Nanobody variants against a Victivallis dehydratase

The starting design is a 116-residue nanobody that sits across several strands and an adjoining loop of the 3-hydroxymyristoyl/3-hydroxydecanoyl-(acyl carrier protein) dehydratase from Victivallis. All structures and binding changes here come from a computer model that predicts and assesses interfaces; none is measured.

Target sequence: MSEKSLLAKALEERIVRFGAAGEGKFEAELRFDPEFPGFAGHFEGNPLVPGVCLIQAAELLAERALQKPVAIRSIGQVKFFRPLQPGDSGVFTLAVEGSRLSGSVATGPGERVCKFTMELEMK

Starting nanobody: QLQLVESGGGLVQAGGSLRLSCTASGSSGLMGWFRQGPGKEREFVAYIYVLIGLTYYADSVKGRFTISRDNAKNTLYLQMNSLKSEDTAVYYCAADGPGTVRPDVWGKGTRVTVSS

The two are predicted to dock like this:
Amino acid sequence: MSEKSLLAKALEERIVRFGAAGEGKFEAELRFDPEFPGFAGHFEGNPLVPGVCLIQAAELLAERALQKPVAIRSIGQVKFFRPLQPGDSGVFTLAVEGSRLSGSVATGPGERVCKFTMELEMK
Amino acid sequence: QLQLVESGGGLVQAGGSLRLSCTASGSSGLMGWFRQGPGKEREFVAYIYVLIGLTYYADSVKGRFTISRDNAKNTLYLQMNSLKSEDTAVYYCAADGPGTVRPDVWGKGTRVTVSS
């Protein structure tokens, strides 16, 4: 079993809420409890949700919303404003137009975590 | 282009109730209400993530105000109960789109006046 498969499963188990509308728009709330595997080996210091985990979550959410396999072809603009820490929730606001995904993550009203764009490959 | 139109403001006695409406011309991920009282800066009142129904409230209105949405009508509501004179303000509907978590689309506002 690959580590990507374990991480994807861990992220999917943490989807507390998910909603999709037509026109490729969707939202999700993920809860990053202290047992989240992405914190492994770093919990004692100042652990945070790695940016790669947020990107992987966006890919997973896009697959769920589009109901077909997708892969990241390339990552465009990415900006991080503040980290998510153990116990935080992240609310993903995502849109797919053609092959382009735009997204942001927040941890509360006005509490930005990151924003990003990526190009997806539909399978 | 997303446009927001508020309605439902008016004069109400303290302790009374009022329901504000905001009709959107398109969809948005995050919608909410802000207000600006006389001589004050605009402040957060309530947010809703419209696709998952997650809501947030300012401490000053929690338990008294309820934000909700009617998906079929593309309309956001703010039910305001147990109104106080401190709630007197112009109430603004606000929204953002994907790739941002700050409101970047605003309505013109609707005035709420709470009399003693």
């Amino acid at each position: 079993m690959s580590e990507k498969s374990l991480l994807a499963k861990a992220l999917e188990e943490r989807i507390v809420r998910f909603g999709a509308a037509g026109e490729g728009k969707f939202e999700a709330e993920l809860r990053f409890d202290p047992e989240f595997p992405g914190f492994a080996g770093h919990f004692e210091g100042n652990p945070l949700v790695p940016g790669v985990c947020l990107i992987q979550a966006a890919e997973l959410l896009a697959e769920r919303a589009l109901q077909k396999p997708v892969a990241i072809r390339s990552i465009g603009q990415v900006k991080f404003f503040r980290p998510l820490q153990p116990g935080d929730s992240g609310v993903f606001t995502l849109a797919v137009e053609g092959s382009r995904l735009s997204g942001s993550v927040a941890t509360g009203p006005g509490e930005r975590v990151c924003k990003f764009t990526m190009e997806l490959e539909m399978k | 282009q997303l446009q927001l139109v508020e309605s439902g403001g008016g004069l109400v006695q303290a302790g009374g109730s009022l329901r504000l409406s905001c009709t959107a011309s398109g969809s948005s991920g995050l919608m909410g209400w802000f207000r600006q009282g006389p001589g004050k800066e605009r402040e957060f009142v309530a947010y809703i993530y419209v696709l998952i129904g997650l809501t947030y409230y300012a401490d000053s209105v929690k338990g008294r105000f309820t934000i909700s949405r009617d998906n079929a009508k593309n309309t956001l509501y703010l039910q305001m109960n147990s109104l106080k004179s401190e709630d007197t303000a112009v109430y603004y509907c606000a929204a953002d789109g994907p790739g941002t978590v700050r409101p970047d689309v605003w309505g013109k506002g609707t005035r709420v006046t709470v009399s003693s």

Numbering is sequential along each chain, with no antibody scheme applied. The binder's L51, I52 and L54 lie against the target strands bearing R17 and E27, and its Y49 touches target E27 and V91. Binder F44, Y47 and Y56 gather around target P109, while binder P98 meets target A95 and binder V101 meets target A106 and R112. Every edit is made in the nanobody, on the best version so far, called the working design.

1. What happens with Y49→H and V101→F, when the tyrosine rests on target E27 and V91 and the valine on target A106 and R112? The modelled interface deteriorates sharply, and the start remains the working design. No reliable pose emerges. Histidine may cover the strands less well, or phenylalanine may be too bulky, but the two effects cannot be separated.

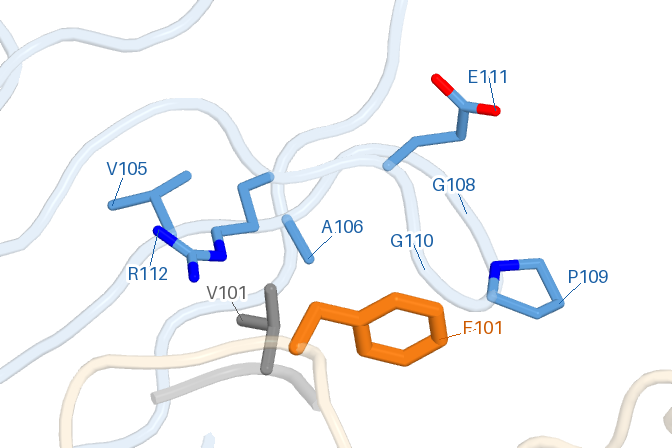
V101→F laid onto the earlier pose near target A106 and R112, with the old side chain gray, the new one orange and target residues blue. Only one of the repeated predictions is pictured each time, with dashes for its possible hydrogen bonds; some don't hold up in repeat predictions, and the text doesn't count them.

2. Binder G29 only grazes target E27, as T100 does target S104, so what follows from G29→F and T100→A? Predicted affinity is higher, and both edits are kept. F29 lies against target K25, E27, T93 and L94, while A100 hardly reaches the target. Binder Y49 gains target T93 and the G99 backbone hydrogen-bonds to target S104, though P98 leaves target A95. The ring plausibly fills vacant space, but the alanine may contribute too.

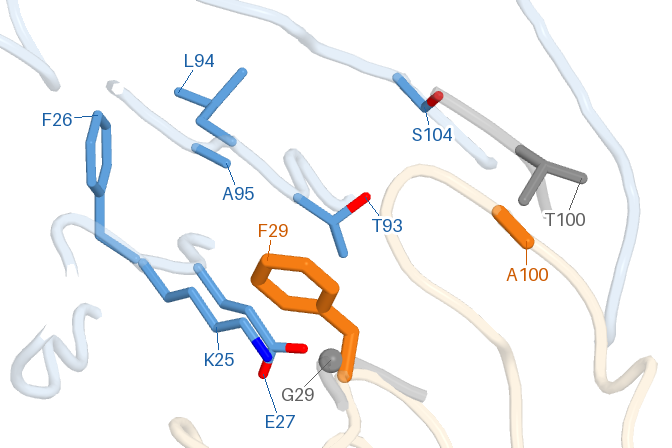
G29→F and T100→A with target K25, E27, T93, L94 and S104.

3. How do Y49→F and L54→T fare, given that Y49 touches target E27, V91 and T93, and L54 touches target R17 and E29? The modelled interface deteriorates, so neither is retained. F49 keeps the same partners, and T54 hydrogen-bonds to both of the leucine's. Binder I52 gains target E29 but loses its backbone bond to R17, and binder F29 loses target L94. The new polar bonds may not repay the lost packing.

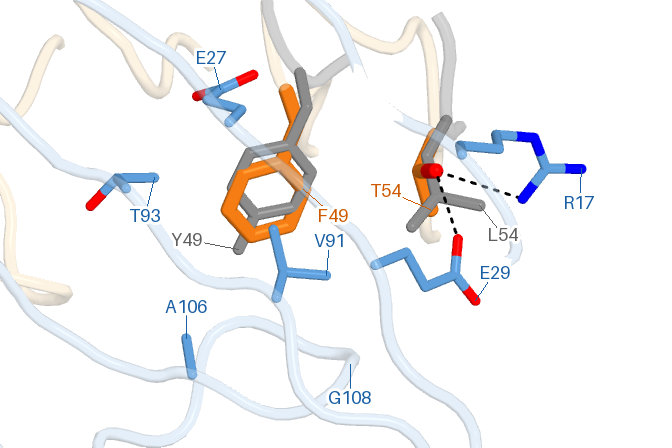
Y49→F and L54→T among target R17, E27, E29, V91 and T93.

4. And if L54→S alone replaces the leucine lying on target R17 and E29? Predicted affinity is lower, and leucine stays. Serine makes a hydrogen bond to target E29 but gives up the packing. Charged residues have carbon-rich stems, and covering those seems more useful here than a bond that competes with water.

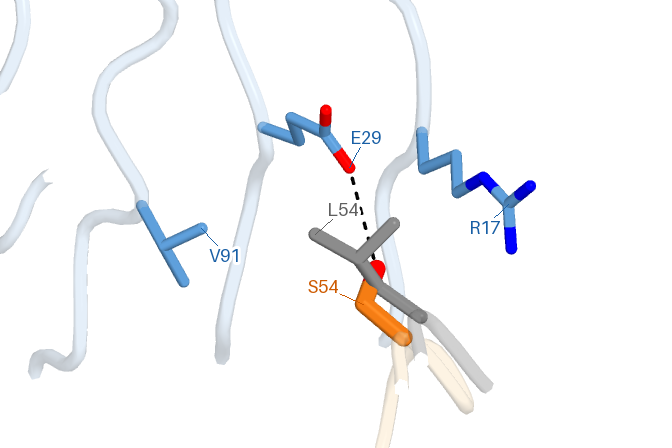
L54→S beside target R17, E29 and V91.

5. Binder L30 just brushes target E27, and A100 target T93; what do L30→R and A100→H do? Predicted affinity is about the same, and the working design stands. Both new side chains remain at the fringe, which may explain the tolerance. The backbone bonds from binder I52 to target E27 and binder G99 to target S104 disappear without evident net cost.

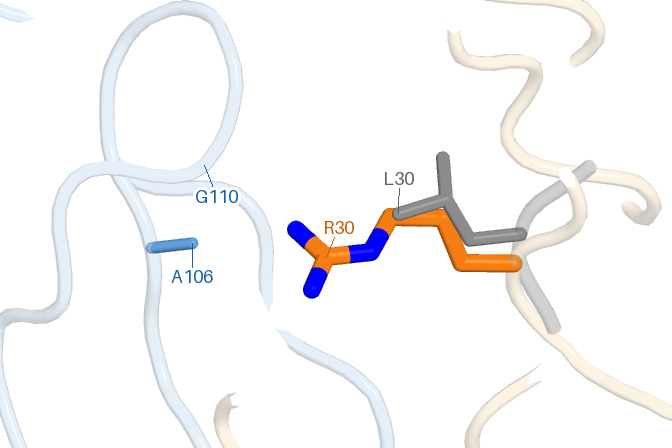
L30→R near target A106 and G110.

6. What of I52→R, where isoleucine nestles against target R17, F18, E27 and A28 and bonds through its backbone to R17 and E27? Predicted affinity is far lower, and the edit is dropped. The nanobody cannot be placed with confidence. A long, charged side chain probably fits this snug site poorly, and target R17 may repel it.

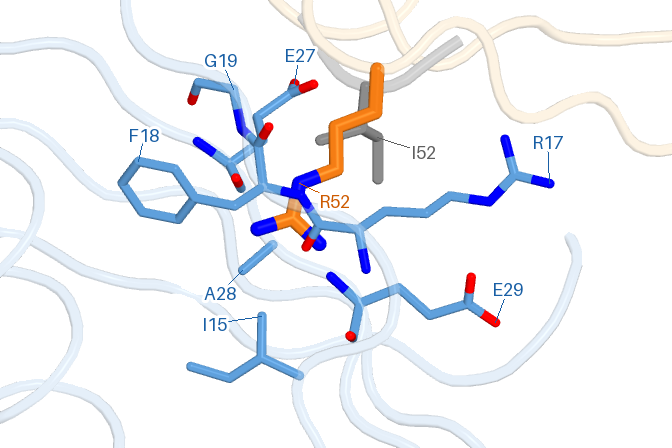
I52→R laid onto the earlier pose, with target R17, F18, E27 and A28.

7. With F29 covering target K25, E27, T93 and L94, and Y47 against target P109 and G110, where do F29→N and Y47→V lead? The modelled interface deteriorates greatly, leaving the working design as it is. There is no dependable pose to inspect. Removing two rings probably strips packing from two separate patches, though their shares of the loss are unknown.

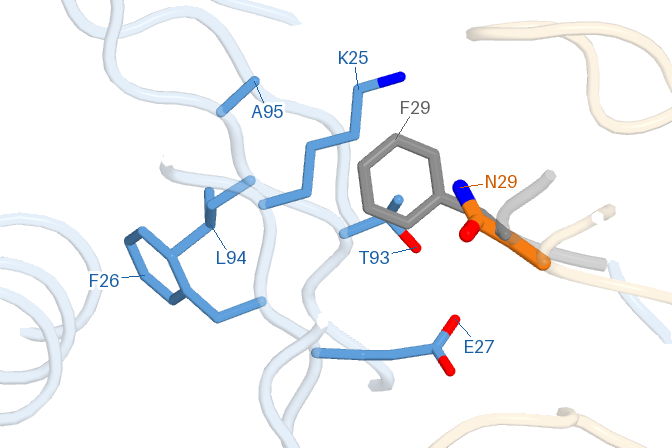
F29→N with target K25, E27, T93 and L94.

8. What comes of L30→K and I52→M, when L30 scarcely meets target E27 and I52 sits among target R17, F18, E27 and A28? Predicted affinity is much lower, and both are set aside. The pose is again uncertain. Since position 30 accepted arginine in design 5, suspicion falls on methionine, which is hydrophobic but lacks isoleucine's compact, branched shape.

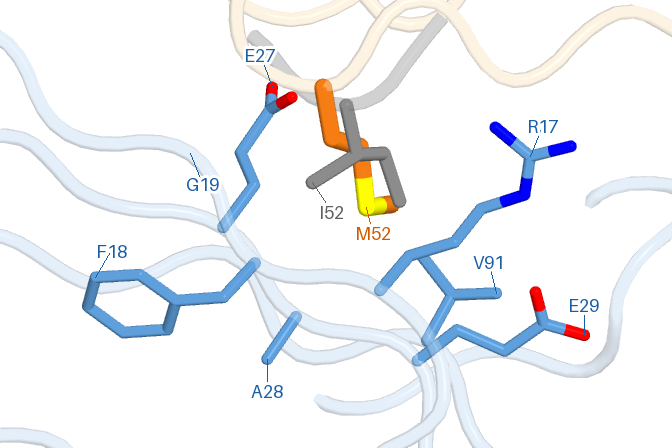
I52→M among target R17, F18, E27 and A28.

9. Binder L51 touches target G19, A20, A21, K25, F26 and E27, with a backbone bond to E27, so what does L51→G bring? The modelled interface improves, and this becomes the working design. Glycine keeps only the backbone bond. Binder V50 now meets target A21, and binder S27 touches and hydrogen-bonds to target E23, although G99 loses its bond to target S104. The leucine, for all its contacts, may have kept neighbouring residues from settling onto the target.

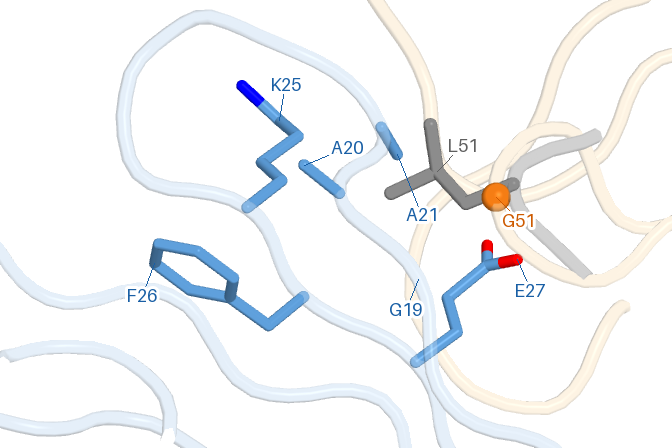
L51→G beside target G19 to A21 and K25 to E27.

10. How about Y47→M and G51→S, replacing a ring on target P109 and a glycine whose backbone bonds to target E27? The pair gives lower predicted affinity and is not kept. Methionine still touches target P109, while serine adds packing on target G19, A20 and A21 and hydrogen bonds to E27 and the G19 backbone. These contacts do not explain the decline; perhaps the ring is missed, or a side chain at 51 gets in the way.

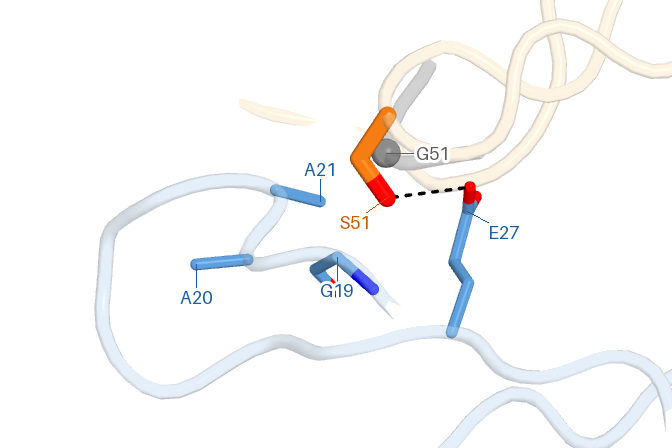
G51→S with target G19, A20, A21 and E27.

11. With glycine now at 51, how do Y49→F and L54→T behave, where Y49 meets target E27, V91 and T93 and L54 meets target R17? The modelled interface deteriorates, and the working design holds. F49 keeps those partners and binder I52 gains target V91, but T54 trades the R17 contact for a hydrogen bond to target E29. The resemblance to design 4 points toward the lost leucine.

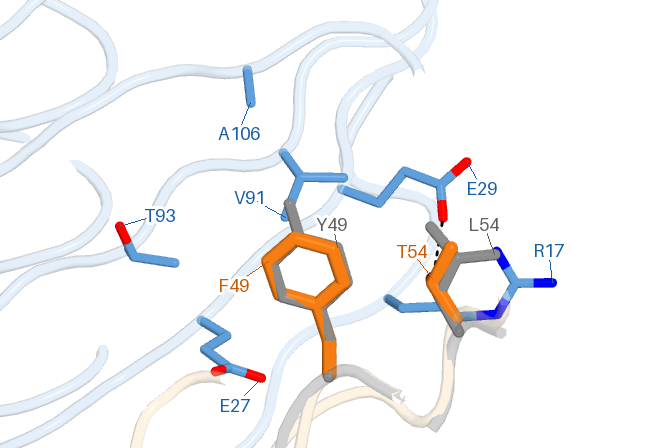
Y49→F and L54→T near target R17, E27, E29, V91 and T93.

12. Binder F29 spans target K25, E27, T93, L94 and A95, while P98 only skims target R112; what results from F29→Y and P98→E? Predicted affinity is higher, and both carry forward. Y29 retains only target K25, T93 and L94, and E98 has no consistent partner. Binder G99 regains its bond to target S104, and V101 touches target A106 and bonds backbone to backbone with G110, though binder Y56 loses target G108. Replacing the rigid proline may let its loop settle, but neither edit is tested alone.

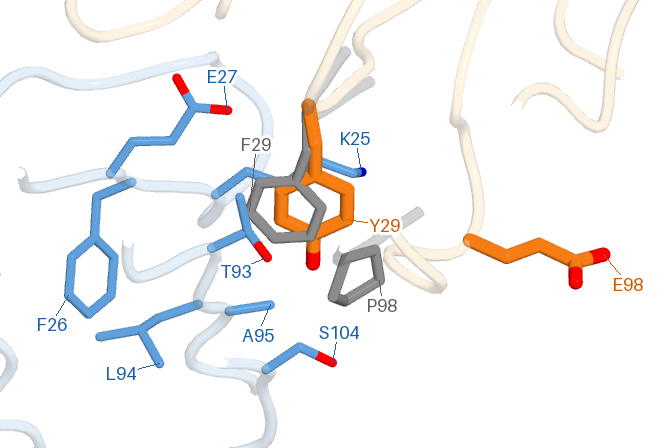
F29→Y and P98→E with target K25, T93, L94, A95 and S104.

13. What is the effect of Y56→K, at a tyrosine resting on target P109? The modelled interface deteriorates severely, so tyrosine remains. Lysine finds no lasting contact, and binder G99 and V101 lose their hold on target S104, A106 and G110. Binder E98 gains a salt bridge to target R112 and binder Y29 reaches target E27, without making up the difference. Aromatic rings sit well against proline, and this one probably steadies that side of the interface.

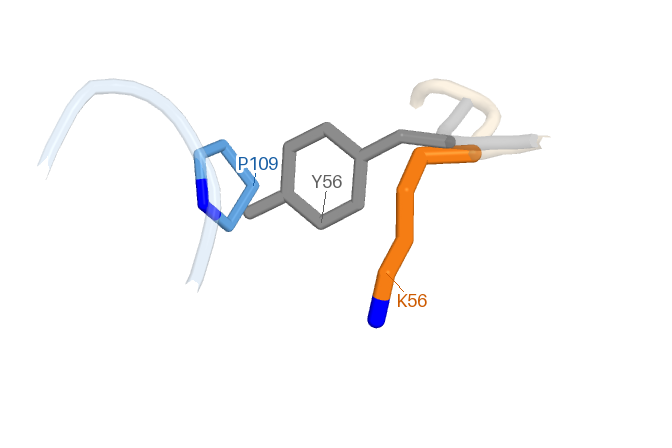
Y56→K beside target P109.

14. What do S27→G and Y47→T change, when the serine touches target G22 and E23 and hydrogen-bonds to E23 and K25, and the tyrosine leans on target P109? Predicted affinity is lower, and neither is adopted. G27 makes only glancing contact, and T47 none that persists. Either the missing hydroxyl bonds or the missing ring could account for the result.

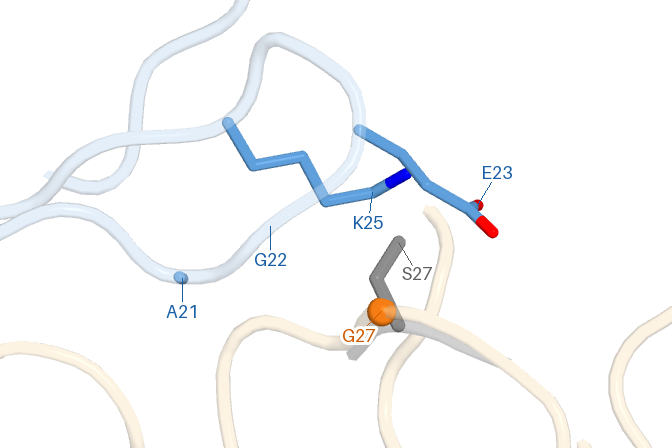
S27→G near target A21, G22, E23 and K25.

15. Given G51's backbone bond to target E27 and L54's contact with target R17, how do G51→N and L54→Q turn out? Predicted affinity is far lower, and the working design is unchanged. The model offers no trustworthy pose. Crowding at 51 and a polar replacement at 54 would both fit the earlier results.

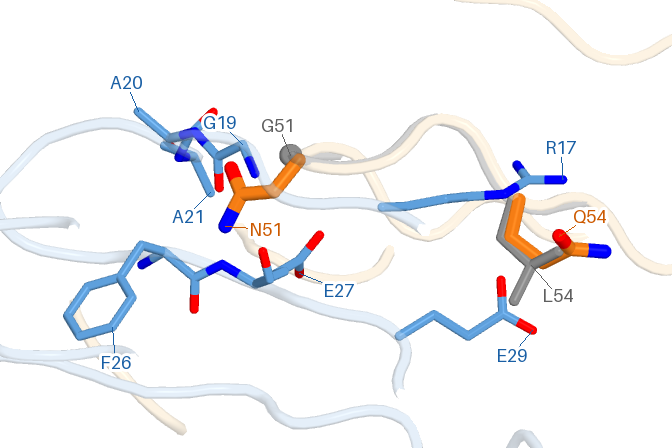
G51→N and L54→Q laid onto the earlier pose, with target R17, G19, A20, E27 and E29.

16. Binder Y29 lies on target K25, T93 and L94, and Y49 on target E27, V91 and T93, so what follows from Y29→F and Y49→F? The modelled interface improves, and both are kept. F29 adds target E27 and A95, F49 adds target P109, and binder Y56 regains target G108. Rings without hydroxyls may seat more closely, although neither edit can claim the gain alone. Both earlier designs with F49 also carried T54, the likelier cause of their decline.

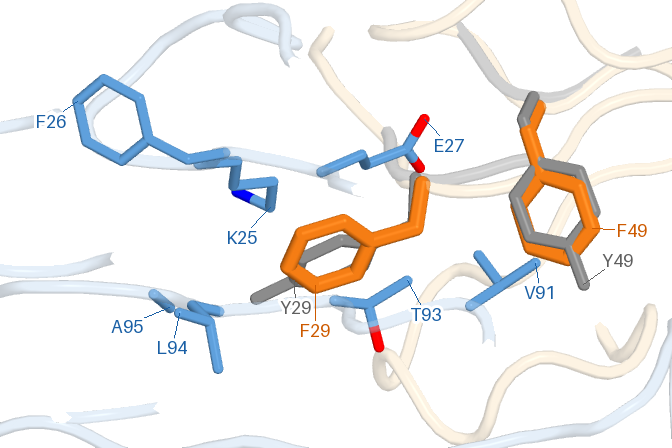
Y29→F and Y49→F with target K25, E27, V91, T93, L94 and A95.

Design 16 ranks best overall, with a confidently modelled interface and far higher predicted affinity than the start. It carries G29→F, Y49→F, L51→G, P98→E and T100→A.

Final nanobody: QLQLVESGGGLVQAGGSLRLSCTASGSSFLMGWFRQGPGKEREFVAYIFVGIGLTYYADSVKGRFTISRDNAKNTLYLQMNSLKSEDTAVYYCAADGEGAVRPDVWGKGTRVTVSS

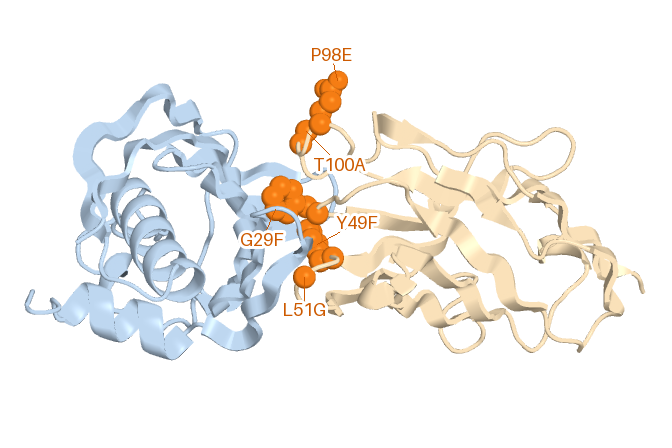
The final complex, with the target pale blue, the binder pale orange and side chains that differ from the start as orange spheres.

What, then, does this target want from a binder? The predictions favor aromatic rings over its strands, with phenylalanines at binder positions 29 and 49 around target E27 and T93, and tyrosines at 47 and 56 against target P109. Beside target R17 they favor branched hydrophobic side chains, isoleucine at 52 and leucine at 54. Glycine is preferred at 51, where the binder backbone from 50 to 52 hydrogen-bonds to target E27. At the edges, the best model uses binder S27 to bond with target E23 and K25, and the V101 backbone to bond with target G110. Binder E98 and A100 are supported only as parts of paired edits.

The predictions disfavor a positive charge at 52 or 56, polar replacements at 54 and side chains at 51. On the weaker evidence of paired edits, they also disfavor losing the rings at 29 and 47. Although this face of the target carries many charges, the modelled interface generally gains more from close packing and backbone bonds than from added polar side chains.